Client: Which surface of the target, ribosome-binding factor A from Chloroflexota, does this nanobody cover?

Consultant: It lies across a sheet bearing histidines and a tryptophan, the adjoining loop, and an isoleucine-rich helical stretch. All structures and binding outcomes here are computer predictions, not measurements.

Client: The target sequence is: MGRVRGINQKRVAERLHLSIASLISSGMRDVRLNLVTVTHVNVDRELEHANVWVCAPSQGKDRSDQVLSALTGAAGFVRHELASKLKLRRIPQLHFHWDFTPDKAAQIEKIIDGISDSYEDSRVKGNS

The starting nanobody, numbered sequentially rather than by an antibody scheme, is: AVQLQASGGGFVQPGGSLRLSCAASGFTGIINIMGWFRQAPGKEREFVSAIIWYNGVTYYADSVKGRFTISRDNSKNTVYLQMNSLRAEDTATYYCAAKISTYLPSGGYTLKYYWGQGTQVTVSS

Co-folded model of the target and the binder:
Amino acid sequence: MGRVRGINQKRVAERLHLSIASLISSGMRDVRLNLVTVTHVNVDRELEHANVWVCAPSQGKDRSDQVLSALTGAAGFVRHELASKLKLRRIPQLHFHWDFTPDKAAQIEKIIDGISDSYEDSRVKGNS
Amino acid sequence: AVQLQASGGGFVQPGGSLRLSCAASGFTGIINIMGWFRQAPGKEREFVSAIIWYNGVTYYADSVKGRFTISRDNSKNTVYLQMNSLRAEDTATYYCAAKISTYLPSGGYTLKYYWGQGTQVTVSS
């Protein structure tokens, strides 16, 4: 039986990062994933959850919802492929996030606006 | 339940300093972004500062650049705002806010925005 605690979180995260990036760039045939980059991966101490940050060029439009929907829908396929390549007994559950780290001020403004809108929604609950 | 607990407000003279803290708790998951907003009486709430959690990249409103510094402590799920060279115009209620991913027992997750209660900062005016 593999000893999960003997595995370095940072080392597993690095292996997942490289393998997921490879799958997205060459191993998946979903046009919604064109030019998608994996920017960061972390895993929890128990190696049960992996968080994967992605971004893509805007191409005149926010692609985050399409990309996240495609990756979330394909998470089972991705985990299956990772199990084959990494020969780990257990691959963490994959949670995909959009990386808003500043490709430009416009994207940080969207994060700020989203946070601001959530406050207004809580103040005017039931009155919209 | 996710909670954001802000503290560190108070009364200070112009030119003085204060340090705000905000701790996130009540979840299994990760913080995506965390930051500060403020609202003075009779004004709209405005953005002050934010930090992206995994890489520490920071953002500031123009009105506070060079005077305020945001930082985080990953081990405590806590964000800080060091406010130096305070001015009367900085008087406001300061709110921390965060976008947090919470793992679900089913194996999925949620990604939601959360707000703390405010903490009052008053610069003698």
């Amino acid at each position: 039986m593999g000893r999960v605690r003997g595995i370095n979180q940072k080392r597993v995260a690095e292996r997942l990062h490289l393998s997921i990036a490879s799958l997205i760039s060459s191993g998946m045939r979903d046009v919604r994933l064109n030019l998608v980059t994996v920017t960061h991966v972390n895993v929890d101490r128990e190696l049960e959850h992996a968080n994967v940050w992605v971004c893509a060029p805007s191409q005149g439009k926010d692609r985050s919802d399409q990309v996240l929907s495609a990756l979330t829908g394909a998470a089972g396929f991705v985990r299956h492929e990772l199990a084959s390549k990494l020969k780990l007994r257990r691959i963490p559950q994959l949670h995909f996030h959009w990386d808003f780290t500043p490709d430009k001020a416009a994207q940080i403004e969207k994060i700020i606006d989203g946070i601001s809108d959530s406050y207004e929604d809580s103040r005017v609950k039931g009155n919209s | 339940a996710v909670q954001l607990q802000a503290s560190g407000g108070g009364f200070v003279q112009p030119g003085g300093s204060l340090r705000l803290s905000c701790a996130a708790s009540g979840f299994t998951g990760i913080i995506n972004i965390m930051g500060w907003f403020r609202q003075a009486p009779g004004k709209e709430r405005e953005f002050v500062s934010a930090i992206i959690w995994y890489n520490g990249v920071t953002y500031y409103a123009d009105s506070v650049k060079g005077r305020f510094t945001i930082s985080r402590d990953n081990s405590k799920n806590t964000v800080y705002l060091q406010m130096n060279s305070l001015r009367a115009e900085d008087t406001a209620t300061y709110y921390c806010a965060a976008k947090i991913s919470t793992y679900l027992p089913s194996g999925g997750y949620t990604l939601k925005y959360y707000w703390g209660q405010g903490t009052q900062v008053t610069v003698s005016s």

With that as the reference, what comes of a binder with tyrosine in place of Asn55, arginine in place of Tyr109 and asparagine in place of Tyr113?

Consultant: A predicted loss. In the reference, Asn55 hydrogen-bonds to target Thr101, Tyr109 rests on target His95 and Phe96, and Tyr113 lies against target Gly114, Ile115 and Ser118. The candidate has no reliable placement, and the blame cannot be divided among its mutations.

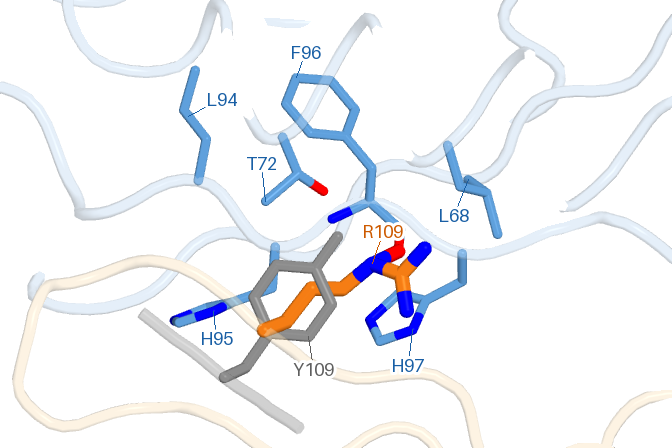
Arginine (orange) in place of Tyr109 (gray), with target residues including His95 and Phe96 in blue. Here and below, any dashes link polar atoms that lie close in one sampled model; only those that persist from model to model count as bonds in the text.

Client: What about alanine in place of Val57, with arginine in place of both Ser101 and Tyr103?

Consultant: This candidate is predicted to bind worse. Val57 normally touches target Thr101 and Pro102, Ser101 grazes target His97, and Tyr103 meets target His49, His95 and Asn51. Long, charged arginines may suit that sheet poorly, but the new arrangement is too uncertain to tell.

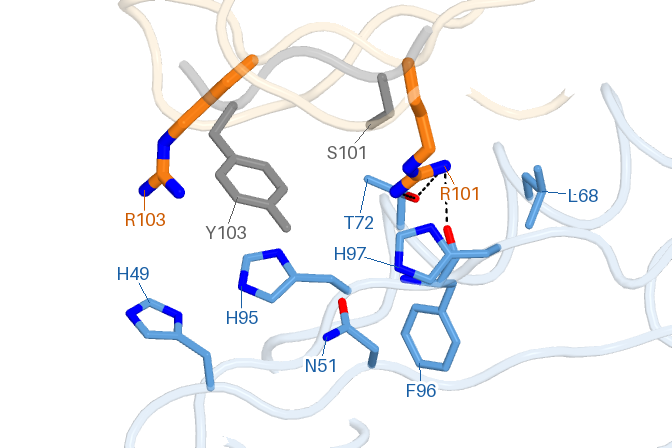
Arginines in place of Ser101 and Tyr103, near target His49, Asn51, His95 and His97.

Client: And glutamate in place of Gly107, in CDR3?

Consultant: That also gives a predicted loss. Glycine only brushes target Gln93 and His95, and the candidate has no dependable pose, so contacts explain little. The loop may need glycine's flexibility.

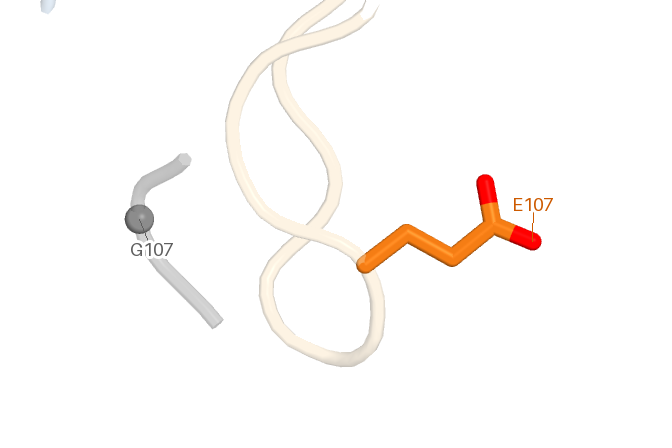
Glutamate in place of Gly107, laid onto the reference pose, with no target residue close enough to draw.

Client: How about methionine in place of Ile33, with isoleucine in place of both Tyr59 and Tyr109?

Consultant: A large predicted gain, and this becomes the reference. The binder shifts, and Met33 reaches target Ile115 while retaining Ile111. Ile59 keeps target Ile108 but leaves Pro102. Ile109 keeps target His95 but gives up Phe96, including a hydrogen bond to its backbone. Flexible methionine and smaller nonpolar side chains may let the surfaces settle together, though no single mutation can take the credit.

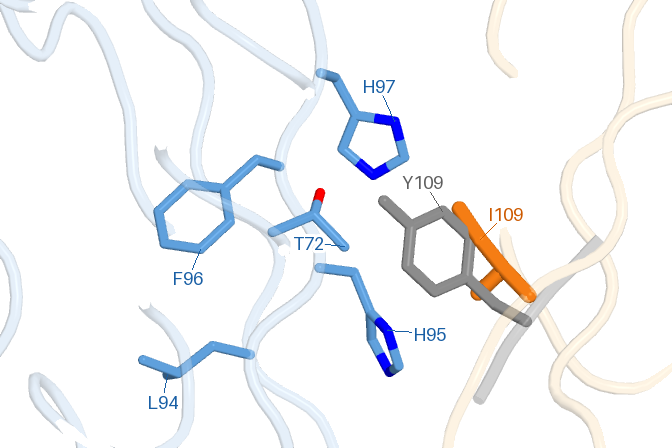
Isoleucine in place of Tyr109, beside target His95 and Phe96.

Client: From there, what does isoleucine in place of Gly108 do?

Consultant: It is predicted to bind far worse. Glycine sits at the fringe of target His95, and with isoleucine the binder cannot be placed reliably. A bulky, branched side chain probably crowds this spot or distorts the loop.

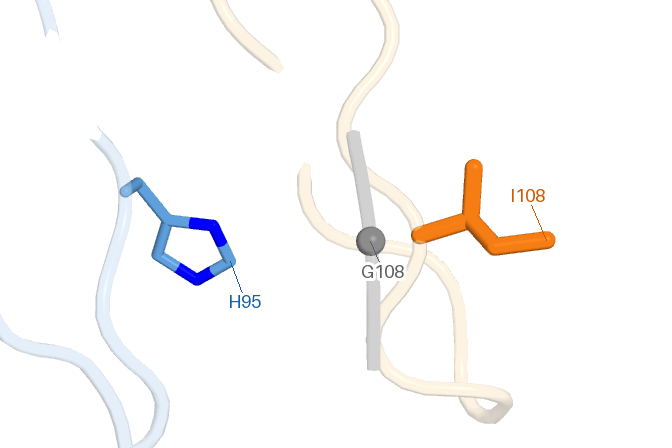
Isoleucine in place of Gly108, beside target His95.

Client: Asparagine in place of Ile30, in CDR1?

Consultant: The predicted loss is large. Ile30 nestles against target Asn51, Trp53 and His97, whereas the candidate finds no convincing fit. Asparagine is similar in size but polar, which suggests that those rings favor a nonpolar partner.

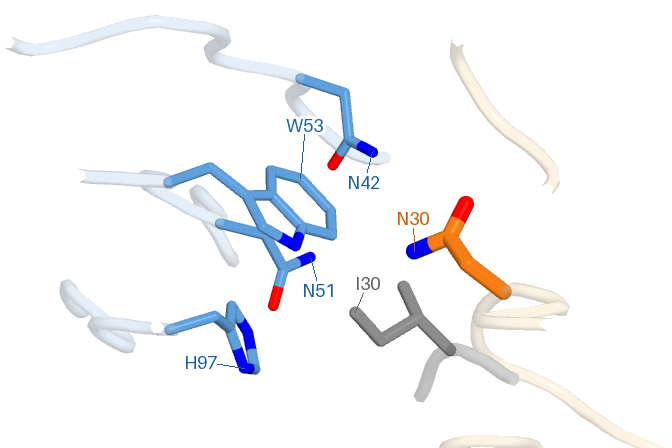
Asparagine in place of Ile30, with target Asn51, Trp53 and His97.

Client: What happens with phenylalanine in place of Tyr103?

Consultant: Binding is predicted to be far worse. Tyrosine lays its ring against target His49 and His95 and hydrogen-bonds to target Asn51. Phenylalanine lacks only the hydroxyl, yet yields no trustworthy pose, so that hydrogen bond appears important.

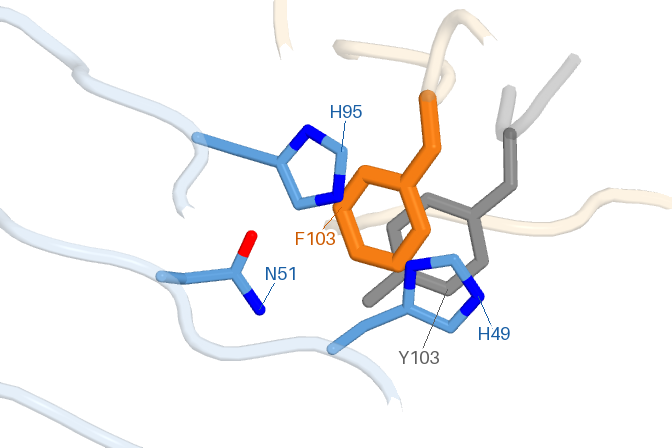
Phenylalanine in place of Tyr103, with target His49, Asn51 and His95.

Client: And threonine in place of Ile109?

Consultant: A predicted loss. Both side chains lean on target His95, so the partner is unchanged. Threonine is smaller and more polar, and may cover the ring less well.

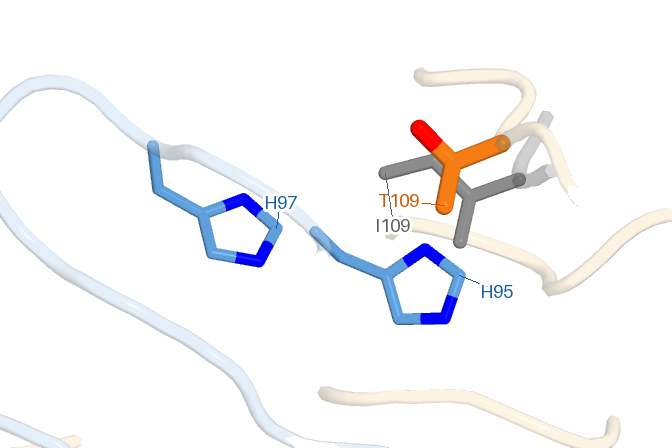
Threonine in place of Ile109, near target His95 and His97.

Client: Suppose threonine in place of Ile109 comes with threonine in place of Val57 and serine in place of Tyr113.

Consultant: That is predicted to bind worse than the reference. Thr109 stays on target His95, and Thr57 sits more firmly on target Thr101 than valine does. Ser113 keeps target Ile115 but loses Gly114 and Ser118. Elsewhere, binder Met33 and Ile52 pick up target Phe100 and binder Arg45 hydrogen-bonds to target Ser116, while binder Phe37 leaves target Ile115. The added contacts apparently fail to repay what is lost.

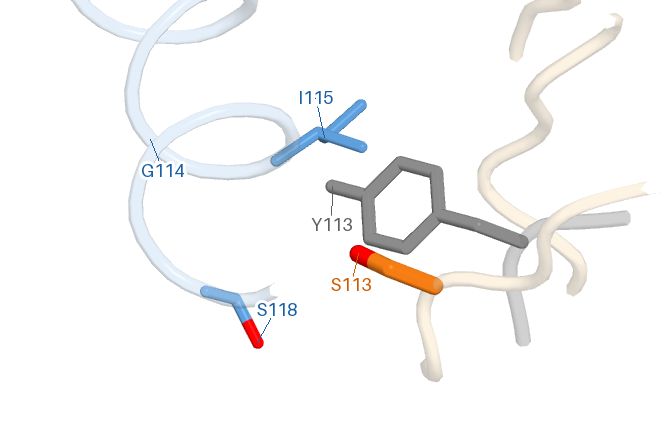
Serine in place of Tyr113, with target Gly114, Ile115 and Ser118.

Client: What of glutamate in place of Tyr103?

Consultant: It brings a large predicted loss. No clear binding arrangement emerges. Glutamate can accept hydrogen bonds, but it adds a charge and presumably cannot replace the ring lying against target His49 and His95.

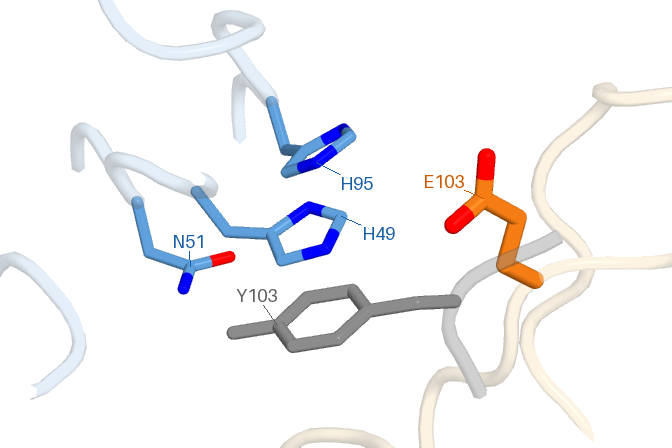
Glutamate in place of Tyr103, laid onto the reference pose beside target His49, Asn51 and His95.

Client: Phenylalanine in place of Tyr54, in CDR2?

Consultant: This one is predicted to bind better and becomes the reference. The ring still contacts target His40, Trp53 and Asp99, although the hydrogen bond to Asp99 is gone. Perhaps that bond does not repay the cost of taking the hydroxyl out of water.

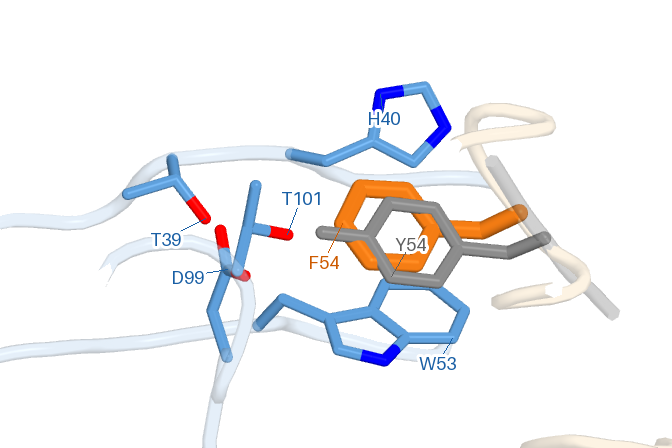
Phenylalanine in place of Tyr54, with target His40, Trp53 and Asp99.

Client: How does a candidate fare with phenylalanine in place of Ile52, leucine in place of Ser101 and tyrosine in place of Ile109?

Consultant: It shows a large predicted loss. Position 52 trades target Thr101 for Phe100 and Gln107, Leu101 presses on target His95 and His97 where serine only skims His97, and Tyr109 retains target His95. The binder moves, its Ile59 gaining target Gln107 and its Ile30 losing target His97. The combined bulk may push it out of a better seat.

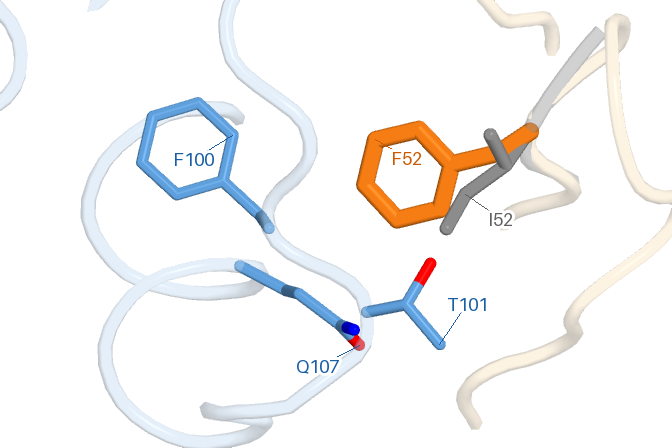
Phenylalanine in place of Ile52, with target Phe100, Thr101 and Gln107.

Client: And serine in place of Gly108?

Consultant: Predicted binding is essentially unchanged, so the reference keeps glycine. Either residue makes only glancing contact with target His95. Set beside isoleucine, this suggests there is room for a small side chain only.

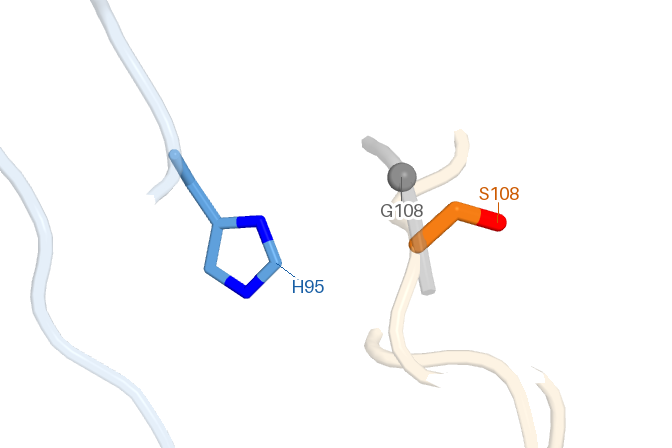
Serine in place of Gly108, beside target His95.

Client: What does leucine in place of Tyr103 give?

Consultant: A large predicted loss. Leucine is nonpolar, but offers neither a flat ring for target His49 and His95 nor a hydroxyl for target Asn51, and the pose is unresolved. Together with phenylalanine and glutamate, it implies that the site wants both features.

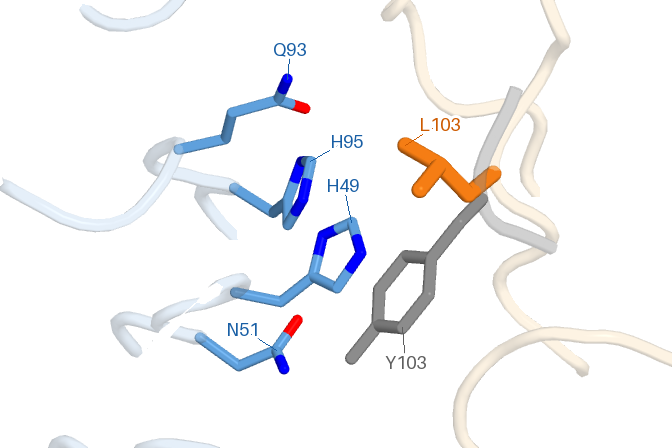
Leucine in place of Tyr103, laid onto the reference pose near target His49, Asn51, Gln93 and His95.

Client: Take tryptophan in place of Ile30, leucine in place of Asn32 and arginine in place of Phe54.

Consultant: The combination is predicted to bind far worse. It removes Asn32's hydrogen bond to target His97 and replaces the nonpolar side chains on target Trp53 with a bulkier one and a charged one. Any of these could hurt, and there is no credible pose to inspect.

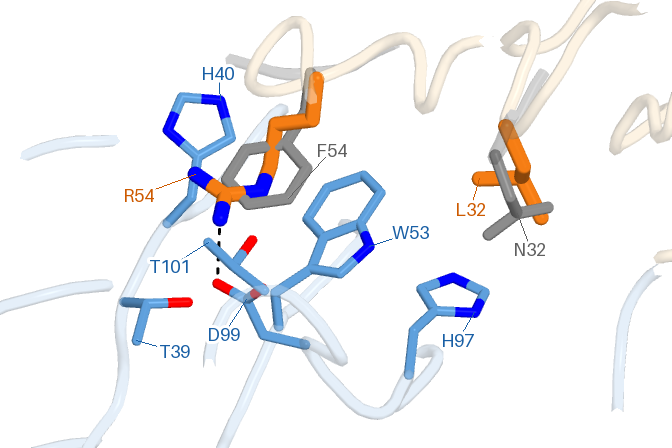
Arginine in place of Phe54 and leucine in place of Asn32, near target His40, Trp53, His97 and Asp99.

Client: What about tyrosine in place of Phe54, glycine in place of Tyr103 and serine in place of Tyr113?

Consultant: Here too the predicted loss is large. The hydroxyl returns to the ring that meets target Asp99, while the rings facing target His49 and His95, and target Ile111 and Gly114, disappear. The resulting placement is uncertain. Losing Tyr103 is a plausible cause, given the single mutations there, but this candidate does not isolate it.

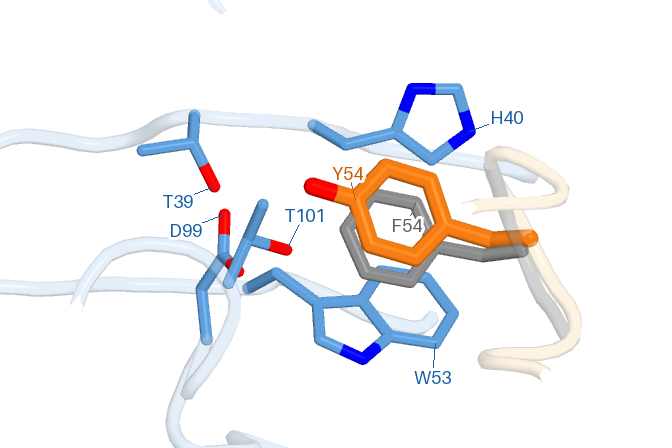
Tyrosine in place of Phe54, laid onto the reference pose with target His40, Trp53 and Asp99.

Client: Tyrosine in place of Ala50?

Consultant: A predicted gain, carried forward as the reference. Alanine has no consistent contact with the target, while tyrosine reaches the helix, lies against target Lys104 and Ile108, and hydrogen-bonds to the Lys104 backbone. The binder shifts, and its Ile59 leaves target Ile108. The ring seems to fill unused space where its hydroxyl can find a partner.

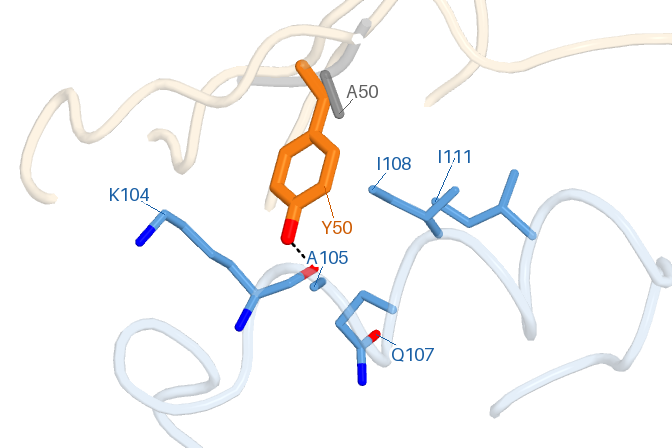
Tyrosine in place of Ala50, with target residues including Lys104 and Ile108.

Client: And glutamine in place of Asn55?

Consultant: It is predicted to bind far worse. Asparagine's hydrogen bond to target Thr101 goes, and glutamine merely brushes target Trp53 and Asp99. The binder repositions: among other changes, its Phe47 moves from target Ile108 to Ile112, its Phe37 leaves target Ile111, and its Tyr50 loses the backbone bond to target Lys104. An extra methylene probably carries the same amide past its partner.

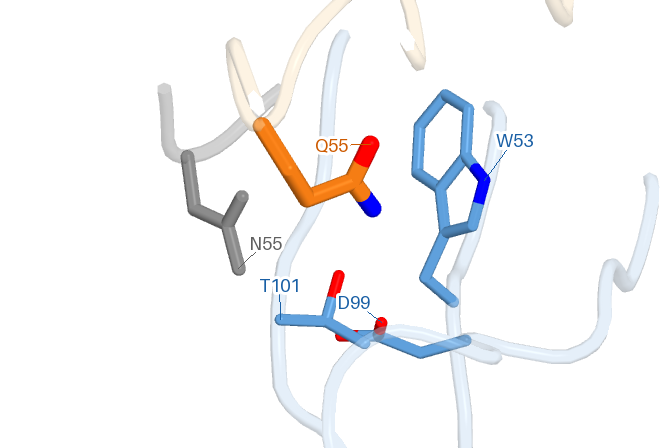
Glutamine in place of Asn55, with target Trp53, Asp99 and Thr101.

Client: Which design comes out best overall?

Consultant: The one carrying Met33, Tyr50, Phe54, Ile59 and Ile109. It is predicted to bind far better than the start, with a confidently modelled interface. Its sequence is: AVQLQASGGGFVQPGGSLRLSCAASGFTGIINMMGWFRQAPGKEREFVSYIIWFNGVTIYADSVKGRFTISRDNSKNTVYLQMNSLRAEDTATYYCAAKISTYLPSGGITLKYYWGQGTQVTVSS

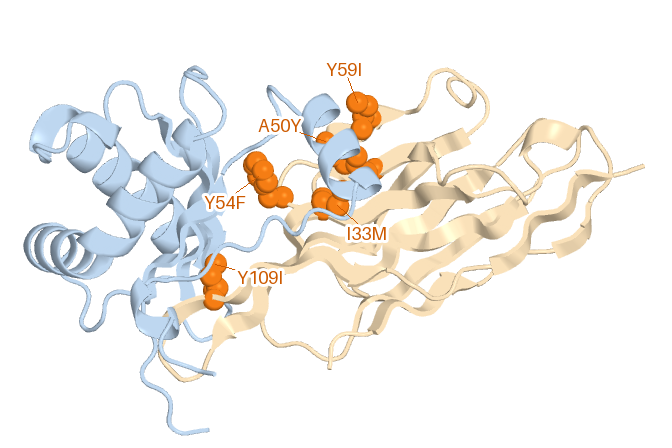
The whole final complex, with the target pale blue, the binder pale orange and side chains that differ from the start as orange spheres.

Client: So what does this target want from a binder?

Consultant: On the sheet, the predictions favor tyrosine at binder position 103, with its ring on target His49 and His95 and a hydrogen bond to target Asn51. Elsewhere on that face they favor nonpolar side chains: binder Ile30 and Phe54 against target Trp53, and binder Ile109 against target His95. At the loop, they favor the short amide of binder Asn55 for target Thr101.

Along the helix, they favor binder Tyr50 reaching target Lys104 and Ile108. The target's isoleucines there are also covered by binder Met33, Phe37, Phe47, Tyr113 and Trp115, though none of these is tested alone.

The changes to avoid are replacing binder Tyr103, adding polarity at binder positions 30 or 109, lengthening Asn55, and putting glutamate at 107 or bulk at 108. Each hydroxyl is best judged by its site, since the predictions favor keeping it at binder position 103 and dropping it at 54.